# Substitutions in a minibinder against a Clostridium sigma-70 family RNA polymerase sigma factor

Target, a sigma-70 family RNA polymerase sigma factor from Clostridium (possibly one domain of it): MNTNDEFRRVEAMLYNYKNTLAEIKILKRDLEILENDYRGTGAISYEEKTGKTNAFSSEVENEVIKRAEKIQRLKNKIRLKEIEIENIDDAIESLLDDEQLLVKERYFNKKSNKHVANLFNVAEQTACDYKSKVINKLMPLLISNSDYIQK

Starting minibinder: SEAERLDRQDAALLRELRAEFAELQRQLAETGDGERQEELQAAIRAVLTRIFKVDMRMERRARQ

A model of the two together, with the target as the first chain:
Amino acid sequence: MNTNDEFRRVEAMLYNYKNTLAEIKILKRDLEILENDYRGTGAISYEEKTGKTNAFSSEVENEVIKRAEKIQRLKNKIRLKEIEIENIDDAIESLLDDEQLLVKERYFNKKSNKHVANLFNVAEQTACDYKSKVINKLMPLLISNSDYIQK
Amino acid sequence: SEAERLDRQDAALLRELRAEFAELQRQLAETGDGERQEELQAAIRAVLTRIFKVDMRMERRARQ
């Protein structure tokens, strides 16, 4: 991934910050529904459902395995998104106060460059340059070194 | 609990900071003096920064 791609990837992460938070909440609710179904309120008891036929017993075992795998995949998806948010939060905390405000207004609140320029009482080009400097500071914090090195 | 107490304190602080922000916006809209406008814009940036830090602190606490 080249430097321009990394820059745009960081911008996308910040721009989607609130959407990613909402996705985590939705996925956690999906997980609750799936786990309640599995834990016996909606789940089929292995002992109660099995006649002692090999075919029937194997079908029930496959369903239990499939549900457990689905639950684990959902947990992994949630964890990856939570890690992304935690990394963004930590990276932003390393910034100067005005830099943090720029990220909030420009990316989290999706305000225009003109809005940011007015907020900081600077020309639009100055606000654009400042934004670029902030993204460049975030790149080494948010782009994996192993992914970076492998290119 | 301490987390609930801190949340109540931060919620109260947010209410005060948002009221301060609204007042600063009103004053900015009323002034025509360039020096006063710059002072108000700096104050607005400061209060918005405080609001952001309180919001982030509360959100992190809620995720624990």

All structures and binding outcomes here were predicted computationally, and none was measured in the lab.

## Trial 1: R60->T

R60, near the end of the binder's second helix, formed salt bridges with the target's D90 and E93. With threonine there, the variant scored far below the starting design, which remained the incumbent.

The model could not place the variant on the target with confidence. Threonine is short and uncharged, so it probably could neither reach those carboxylates nor offset their charge.

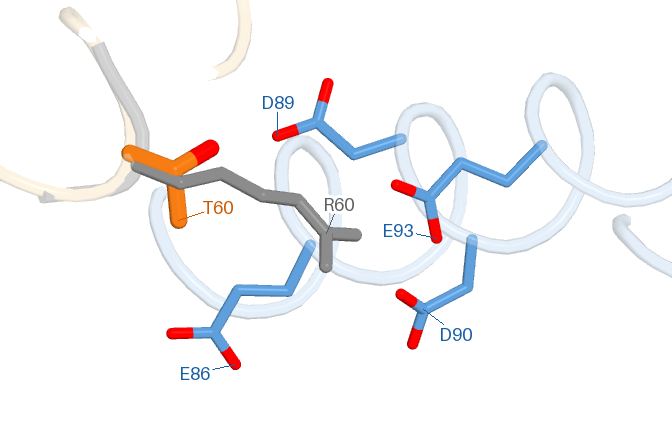
R60->T overlaid on the earlier pose near target D89, D90 and E93, with the old side chain gray, the new one orange and target residues blue. Throughout, dashed lines are the polar contacts of just the one model drawn; the description keeps to bonds found in a majority of the models.

## Trial 2: I51->L/R63->N

On the same binder helix, I51 only grazed the target's K104, while R63 formed a salt bridge with the target's D89. The pair ranked far lower than the incumbent.

No reliable binding mode emerged. The lost charge at 63 seemed the likelier cause, since I51->L was conservative, but the two effects could not be separated.

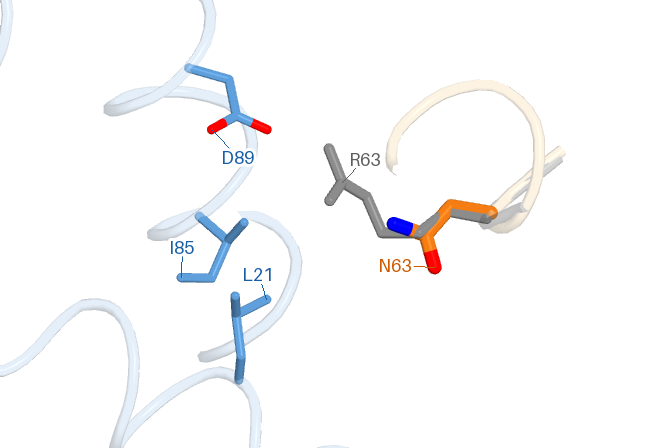
R63->N overlaid on the earlier pose, with target L21, I85 and D89.

## Trial 3: R45->L/F52->I

The binder's R45 lay against target L101, L119 and F120 and hydrogen-bonded to the L119 backbone. Its F52 nestled among target I92, Q100, K104 and F108. This variant underperformed badly in silico.

Its placement was uncertain. Leucine could not supply the side-chain hydrogen bond, and isoleucine would cover less surface than a phenyl ring, so either substitution might have been responsible.

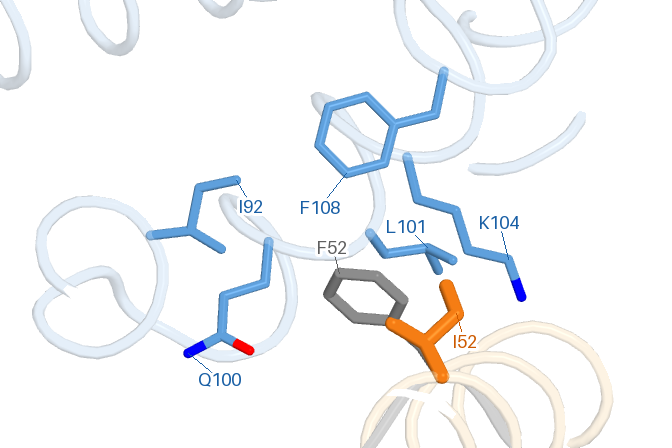
F52->I overlaid on the earlier pose, with target I92, Q100, K104 and F108.

## Trial 4: R45->F

Here the binder's R45 changed alone, putting a ring where it had met target L101, L119 and F120. The result was expected to be a much weaker binder.

There was no dependable pose to inspect. Although those neighbors were hydrophobic, a nonpolar group evidently did not suffice, perhaps because the site also favored arginine's reach and its hydrogen bond to the L119 backbone.

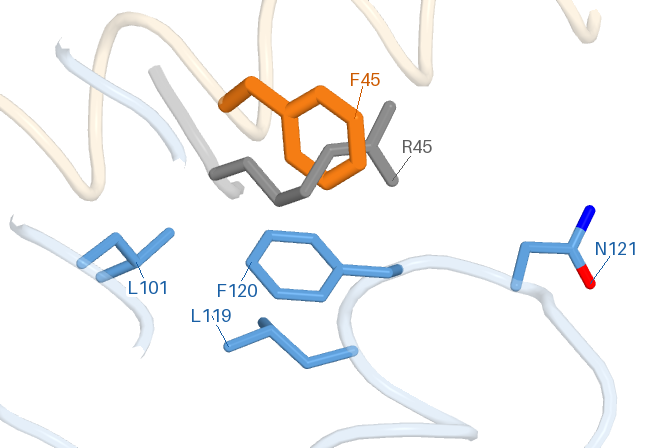
R45->F with target L101, L119 and F120.

## Trial 5: E38->Q/R45->V

The binder's E38 only brushed target N121, whereas R45 had its close contacts with target L101, L119 and F120. Together the substitutions scored far below the incumbent.

The complex was again poorly defined. Valine is short, cannot hydrogen-bond through its side chain and is less suited to a helix. That made it the natural suspect, although E38->Q was not tested alone.

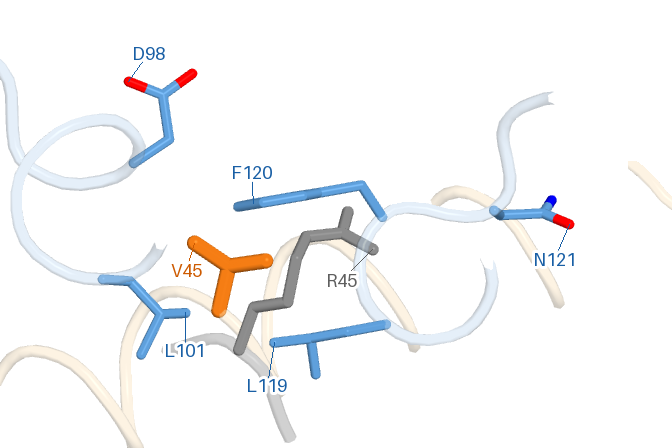
R45->V with target L101, L119, F120 and N121.

## Trial 6: L48->F

L48, about a helical turn beyond the binder's R45, rested on target L101 and L119. Phenylalanine in its place ranked far lower.

The prediction gave no trustworthy arrangement of the chains. The side chain stayed hydrophobic, so shape was the likely problem: a rigid ring may not have fitted the space leucine occupied.

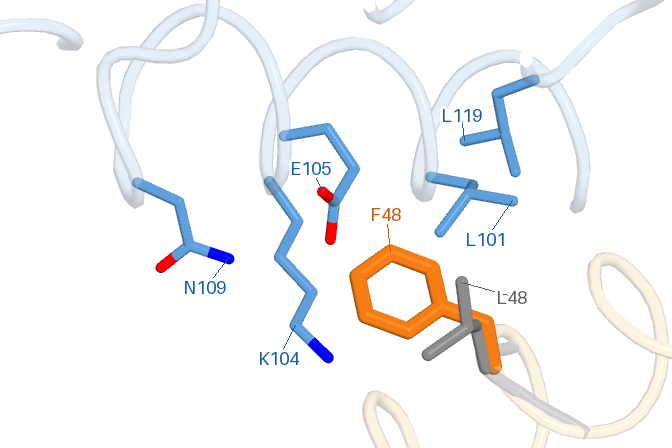
L48->F overlaid on the earlier pose, with target L101, E105 and L119.

## Trial 7: E38->R

This substitution reversed the charge of binder E38, which sat at the rim of the interface and scarcely met target N121. It outperformed the starting design in silico and became the incumbent.

R38 made just as little contact with N121, so the contacts did not explain the gain. Longer-range electrostatics or an effect within the binder were possibilities.

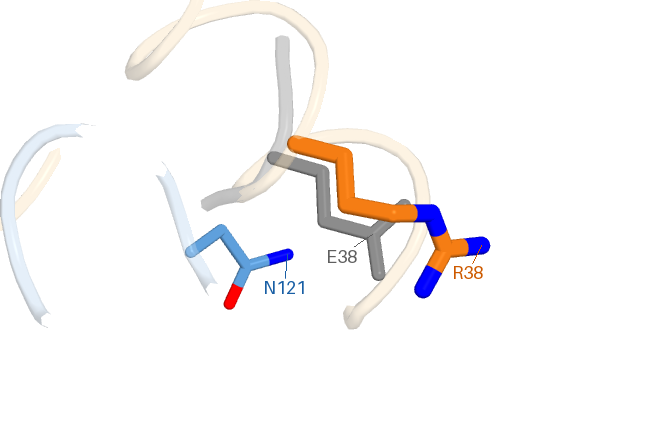
E38->R with target N121.

## Trial 8: L48->W

The binder's L48, in contact with target L101 and L119, was exchanged for the largest aromatic residue. The variant scored far below the incumbent carrying R38.

As with phenylalanine, no convincing complex was predicted. The two results suggested that the site had little room for a broad, flat side chain.

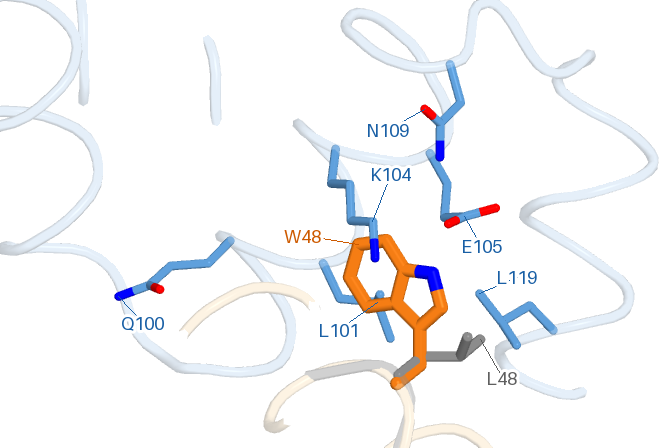
L48->W overlaid on the earlier pose, with target L101, E105 and L119.

## Trial 9: K53->I

In the incumbent, binder K53 formed a salt bridge with target D97. The isoleucine variant was expected to be a far weaker binder.

The model did not settle on a credible pose. Isoleucine would have put a branched hydrocarbon beside D97 and removed its charged partner, which plausibly accounted for the drop.

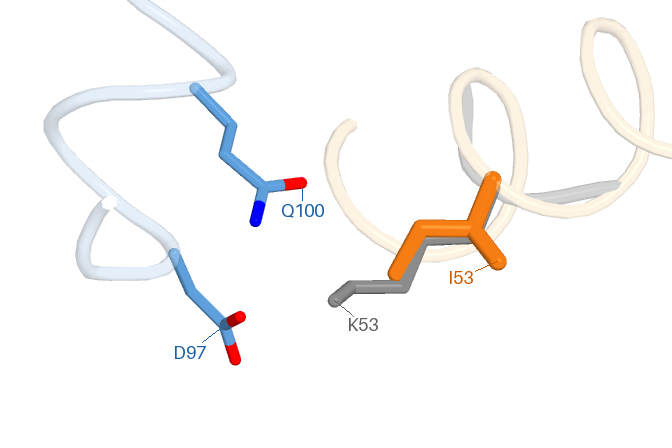
K53->I overlaid on the earlier pose, with target D97 and Q100.

## Trial 10: R63->E

The binder's R63, next to its final residue, paired with target D89. Reversing its charge ranked far lower than the incumbent.

The binder's position became uncertain. Glutamate would have replaced an attraction with a repulsion, so even this nearly terminal residue appeared to need a charge compatible with the target.

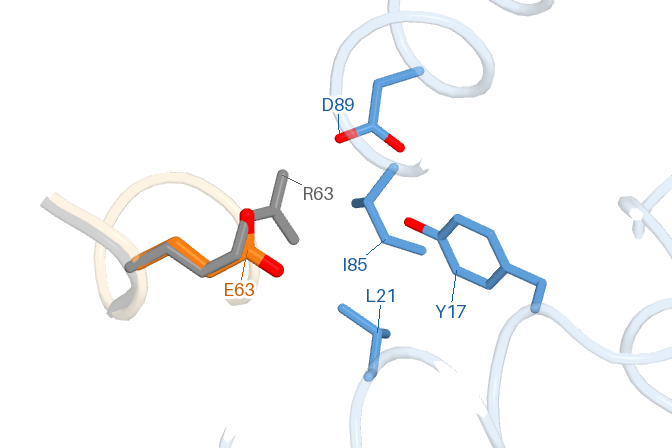
R63->E overlaid on the earlier pose, with target L21, I85 and D89.

## Trial 11: M56->P

Binder M56 leaned on target D89 from within the second helix. With proline there, the design underperformed by a wide margin in silico.

It lacked a well-supported pose. Proline has no backbone NH and tends to kink helices, so it may have displaced the residues on either side. The result therefore said little about methionine's own contribution.

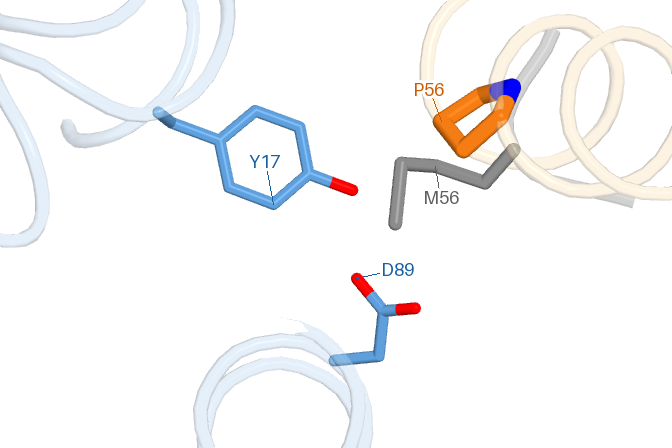
M56->P overlaid on the earlier pose, with target Y17 and D89.

## Trial 12: R45->K

This substitution kept the positive charge of binder R45, which contacted target L101, L119 and F120 and hydrogen-bonded to the L119 backbone. It scored far below the incumbent.

K45 retained the packing and gained a salt bridge with target D98, but the backbone hydrogen bond disappeared. None of the replacements tried at 45 had a guanidinium group, which suggested that arginine's particular hydrogen-bonding geometry mattered more than charge or hydrophobicity alone.

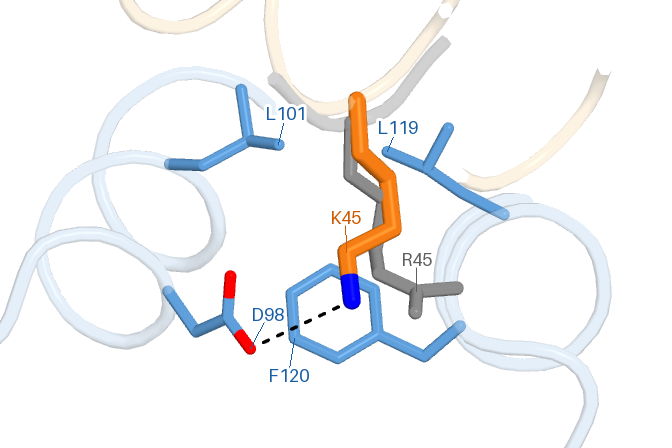
R45->K with target D98, L101, L119 and F120.

## Trial 13: D55->E

Binder D55, on the second helix, had no consistent contact with the target. Lengthened by one methylene, it ranked higher, and the design with R38 and E55 became the incumbent.

E55 formed a salt bridge with target K104. The extra length probably brought the carboxylate within reach, and glutamate's greater helix propensity may also have helped.

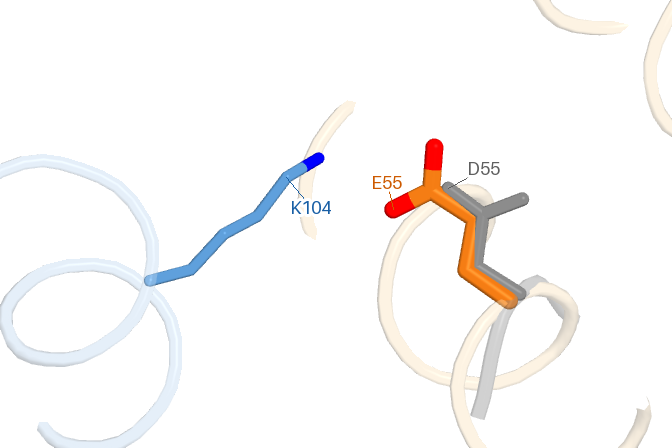
D55->E with target K104.

## Trial 14: L48->M/T49->V

The binder's L48 sat against target L101 and L119, and its neighbor T49 against target D97. The double variant was expected to be a stronger binder and took over as the incumbent, keeping R38 and E55.

M48 held leucine's contacts and extended to target E105, while V49 touched L101 as well as D97. Further along, binder R60 picked up a salt bridge with target D90 that the previous incumbent had lacked. Flexible methionine may have fitted where rings could not, and valine offered L101 a methyl in place of a hydroxyl. Neither substitution could be credited alone.

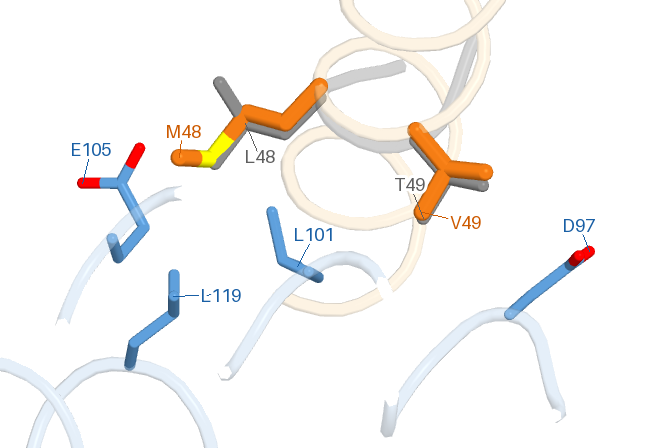
L48->M/T49->V with target D97, L101, E105 and L119.

## Trial 15: M48->Q

Binder M48, which spanned target L101, E105 and L119, gave way to a polar residue of similar length. The variant scored below the incumbent.

Q48 kept only the L101 contact. Length and flexibility were apparently not enough, and the amide was probably a poor match for the two target leucines.

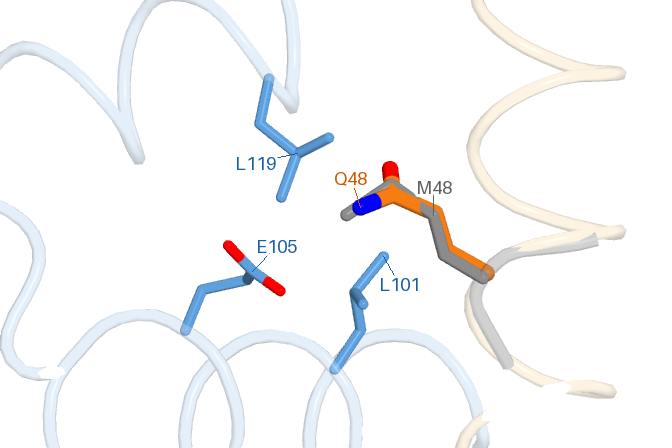
M48->Q with target L101, E105 and L119.

## Trial 16: R60->L

By this point binder R60 lay against target D89 and formed salt bridges with D89, D90 and E93. Leucine underperformed the incumbent in silico.

L60 made no lasting contact with the target. Binder M56 also lost its contact with D89, and binder R63 no longer rested on target I85. Leucine suits a helix well, so this result and the earlier threonine both pointed to a need for a long, positive side chain, which may also have steadied its neighbors.

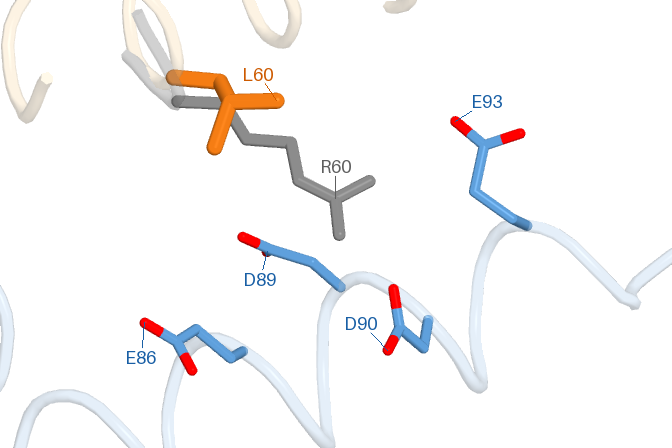
R60->L with target D89, D90 and E93.

## Trial 17: M48->R

This time a positive charge replaced binder M48, beside target L101, E105 and L119. The design ranked far lower than the incumbent.

R48 still touched both leucines and made a salt bridge with E105, but binder K53 lost a hydrogen bond to target Q100. A bulky charged group may have been costly in this partly hydrophobic site, or may have nudged the helix. As with K45, a new salt bridge did not ensure a better prediction.

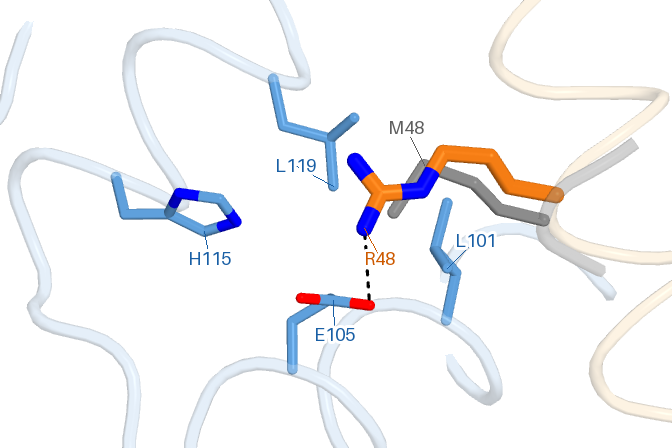
M48->R with target L101, E105 and L119.

## Trial 18: E55->R

Binder E55 was paired with target K104 through a salt bridge. With arginine there, the variant was expected to be a much weaker binder.

No pose could be assigned with confidence. Arginine would have removed the bridge and set like charges side by side, which fitted the idea that this position favored an acid long enough to reach K104.

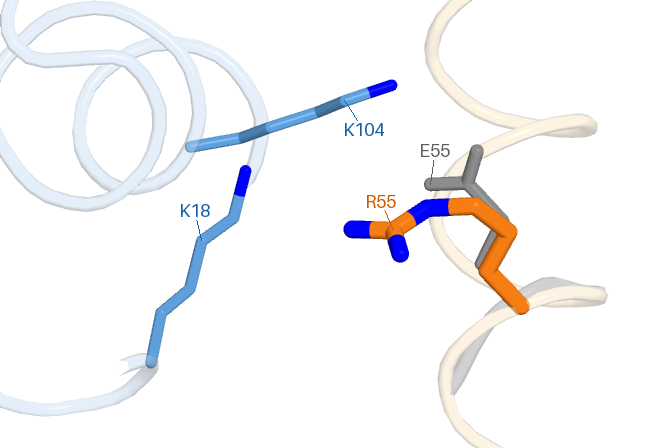
E55->R overlaid on the earlier pose, with target K18 and K104.

## Trial 19: R63->G

In the incumbent, binder R63 lay along target L21 and I85 while forming its salt bridge with D89. Removing the side chain scored below the incumbent.

G63 had no persistent target contact. Losing both the packing and the charge pair probably explained the decline, and glycine may have frayed the helix end. The drop was smaller than with glutamate, though it came from a different incumbent.

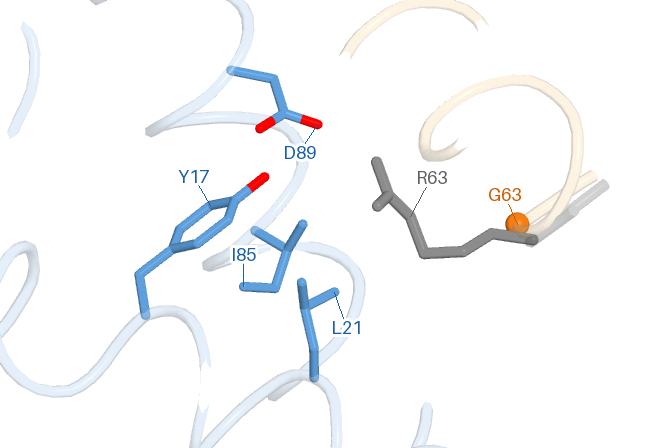
R63->G with target L21, I85 and D89.

## The final design and what the target favors

The best design came from trial 14 and carried E38->R/L48->M/T49->V/D55->E. It ranked far higher than the starting design, and its interface was predicted with confidence.

Final sequence: SEAERLDRQDAALLRELRAEFAELQRQLAETGDGERQRELQAAIRAVMVRIFKVEMRMERRARQ

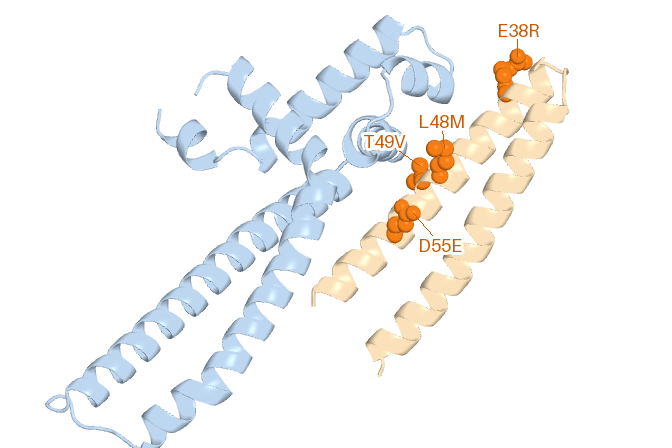
The whole final complex, with the target pale blue, the binder pale orange and the side chains that differ from the start as orange spheres.

The predictions favored one binder helix with a nonpolar middle and well-matched charges around it. At binder position 45 they favored arginine specifically, lying on target L101, L119 and F120 and hydrogen-bonding to the L119 backbone. Position 48 suited a nonpolar, nonaromatic residue, with M48 and V49 together the best combination tried around target L101. Binder F52 filled the patch at target I92, Q100, K104 and F108, although it was never changed alone.

Positive side chains were preferred facing the target's acids: binder K53 at D97, R60 at D89, D90 and E93, and R63 at D89. Binder position 55 favored glutamate, which reached target K104. Arginine at binder position 38 helped for reasons the contacts did not reveal.

The predictions argued against aromatic, polar or charged residues at binder position 48, proline at 56, and replacing R45 even with lysine. They also disfavored removing or reversing the paired charges, or adding a salt bridge at the cost of an existing hydrogen bond.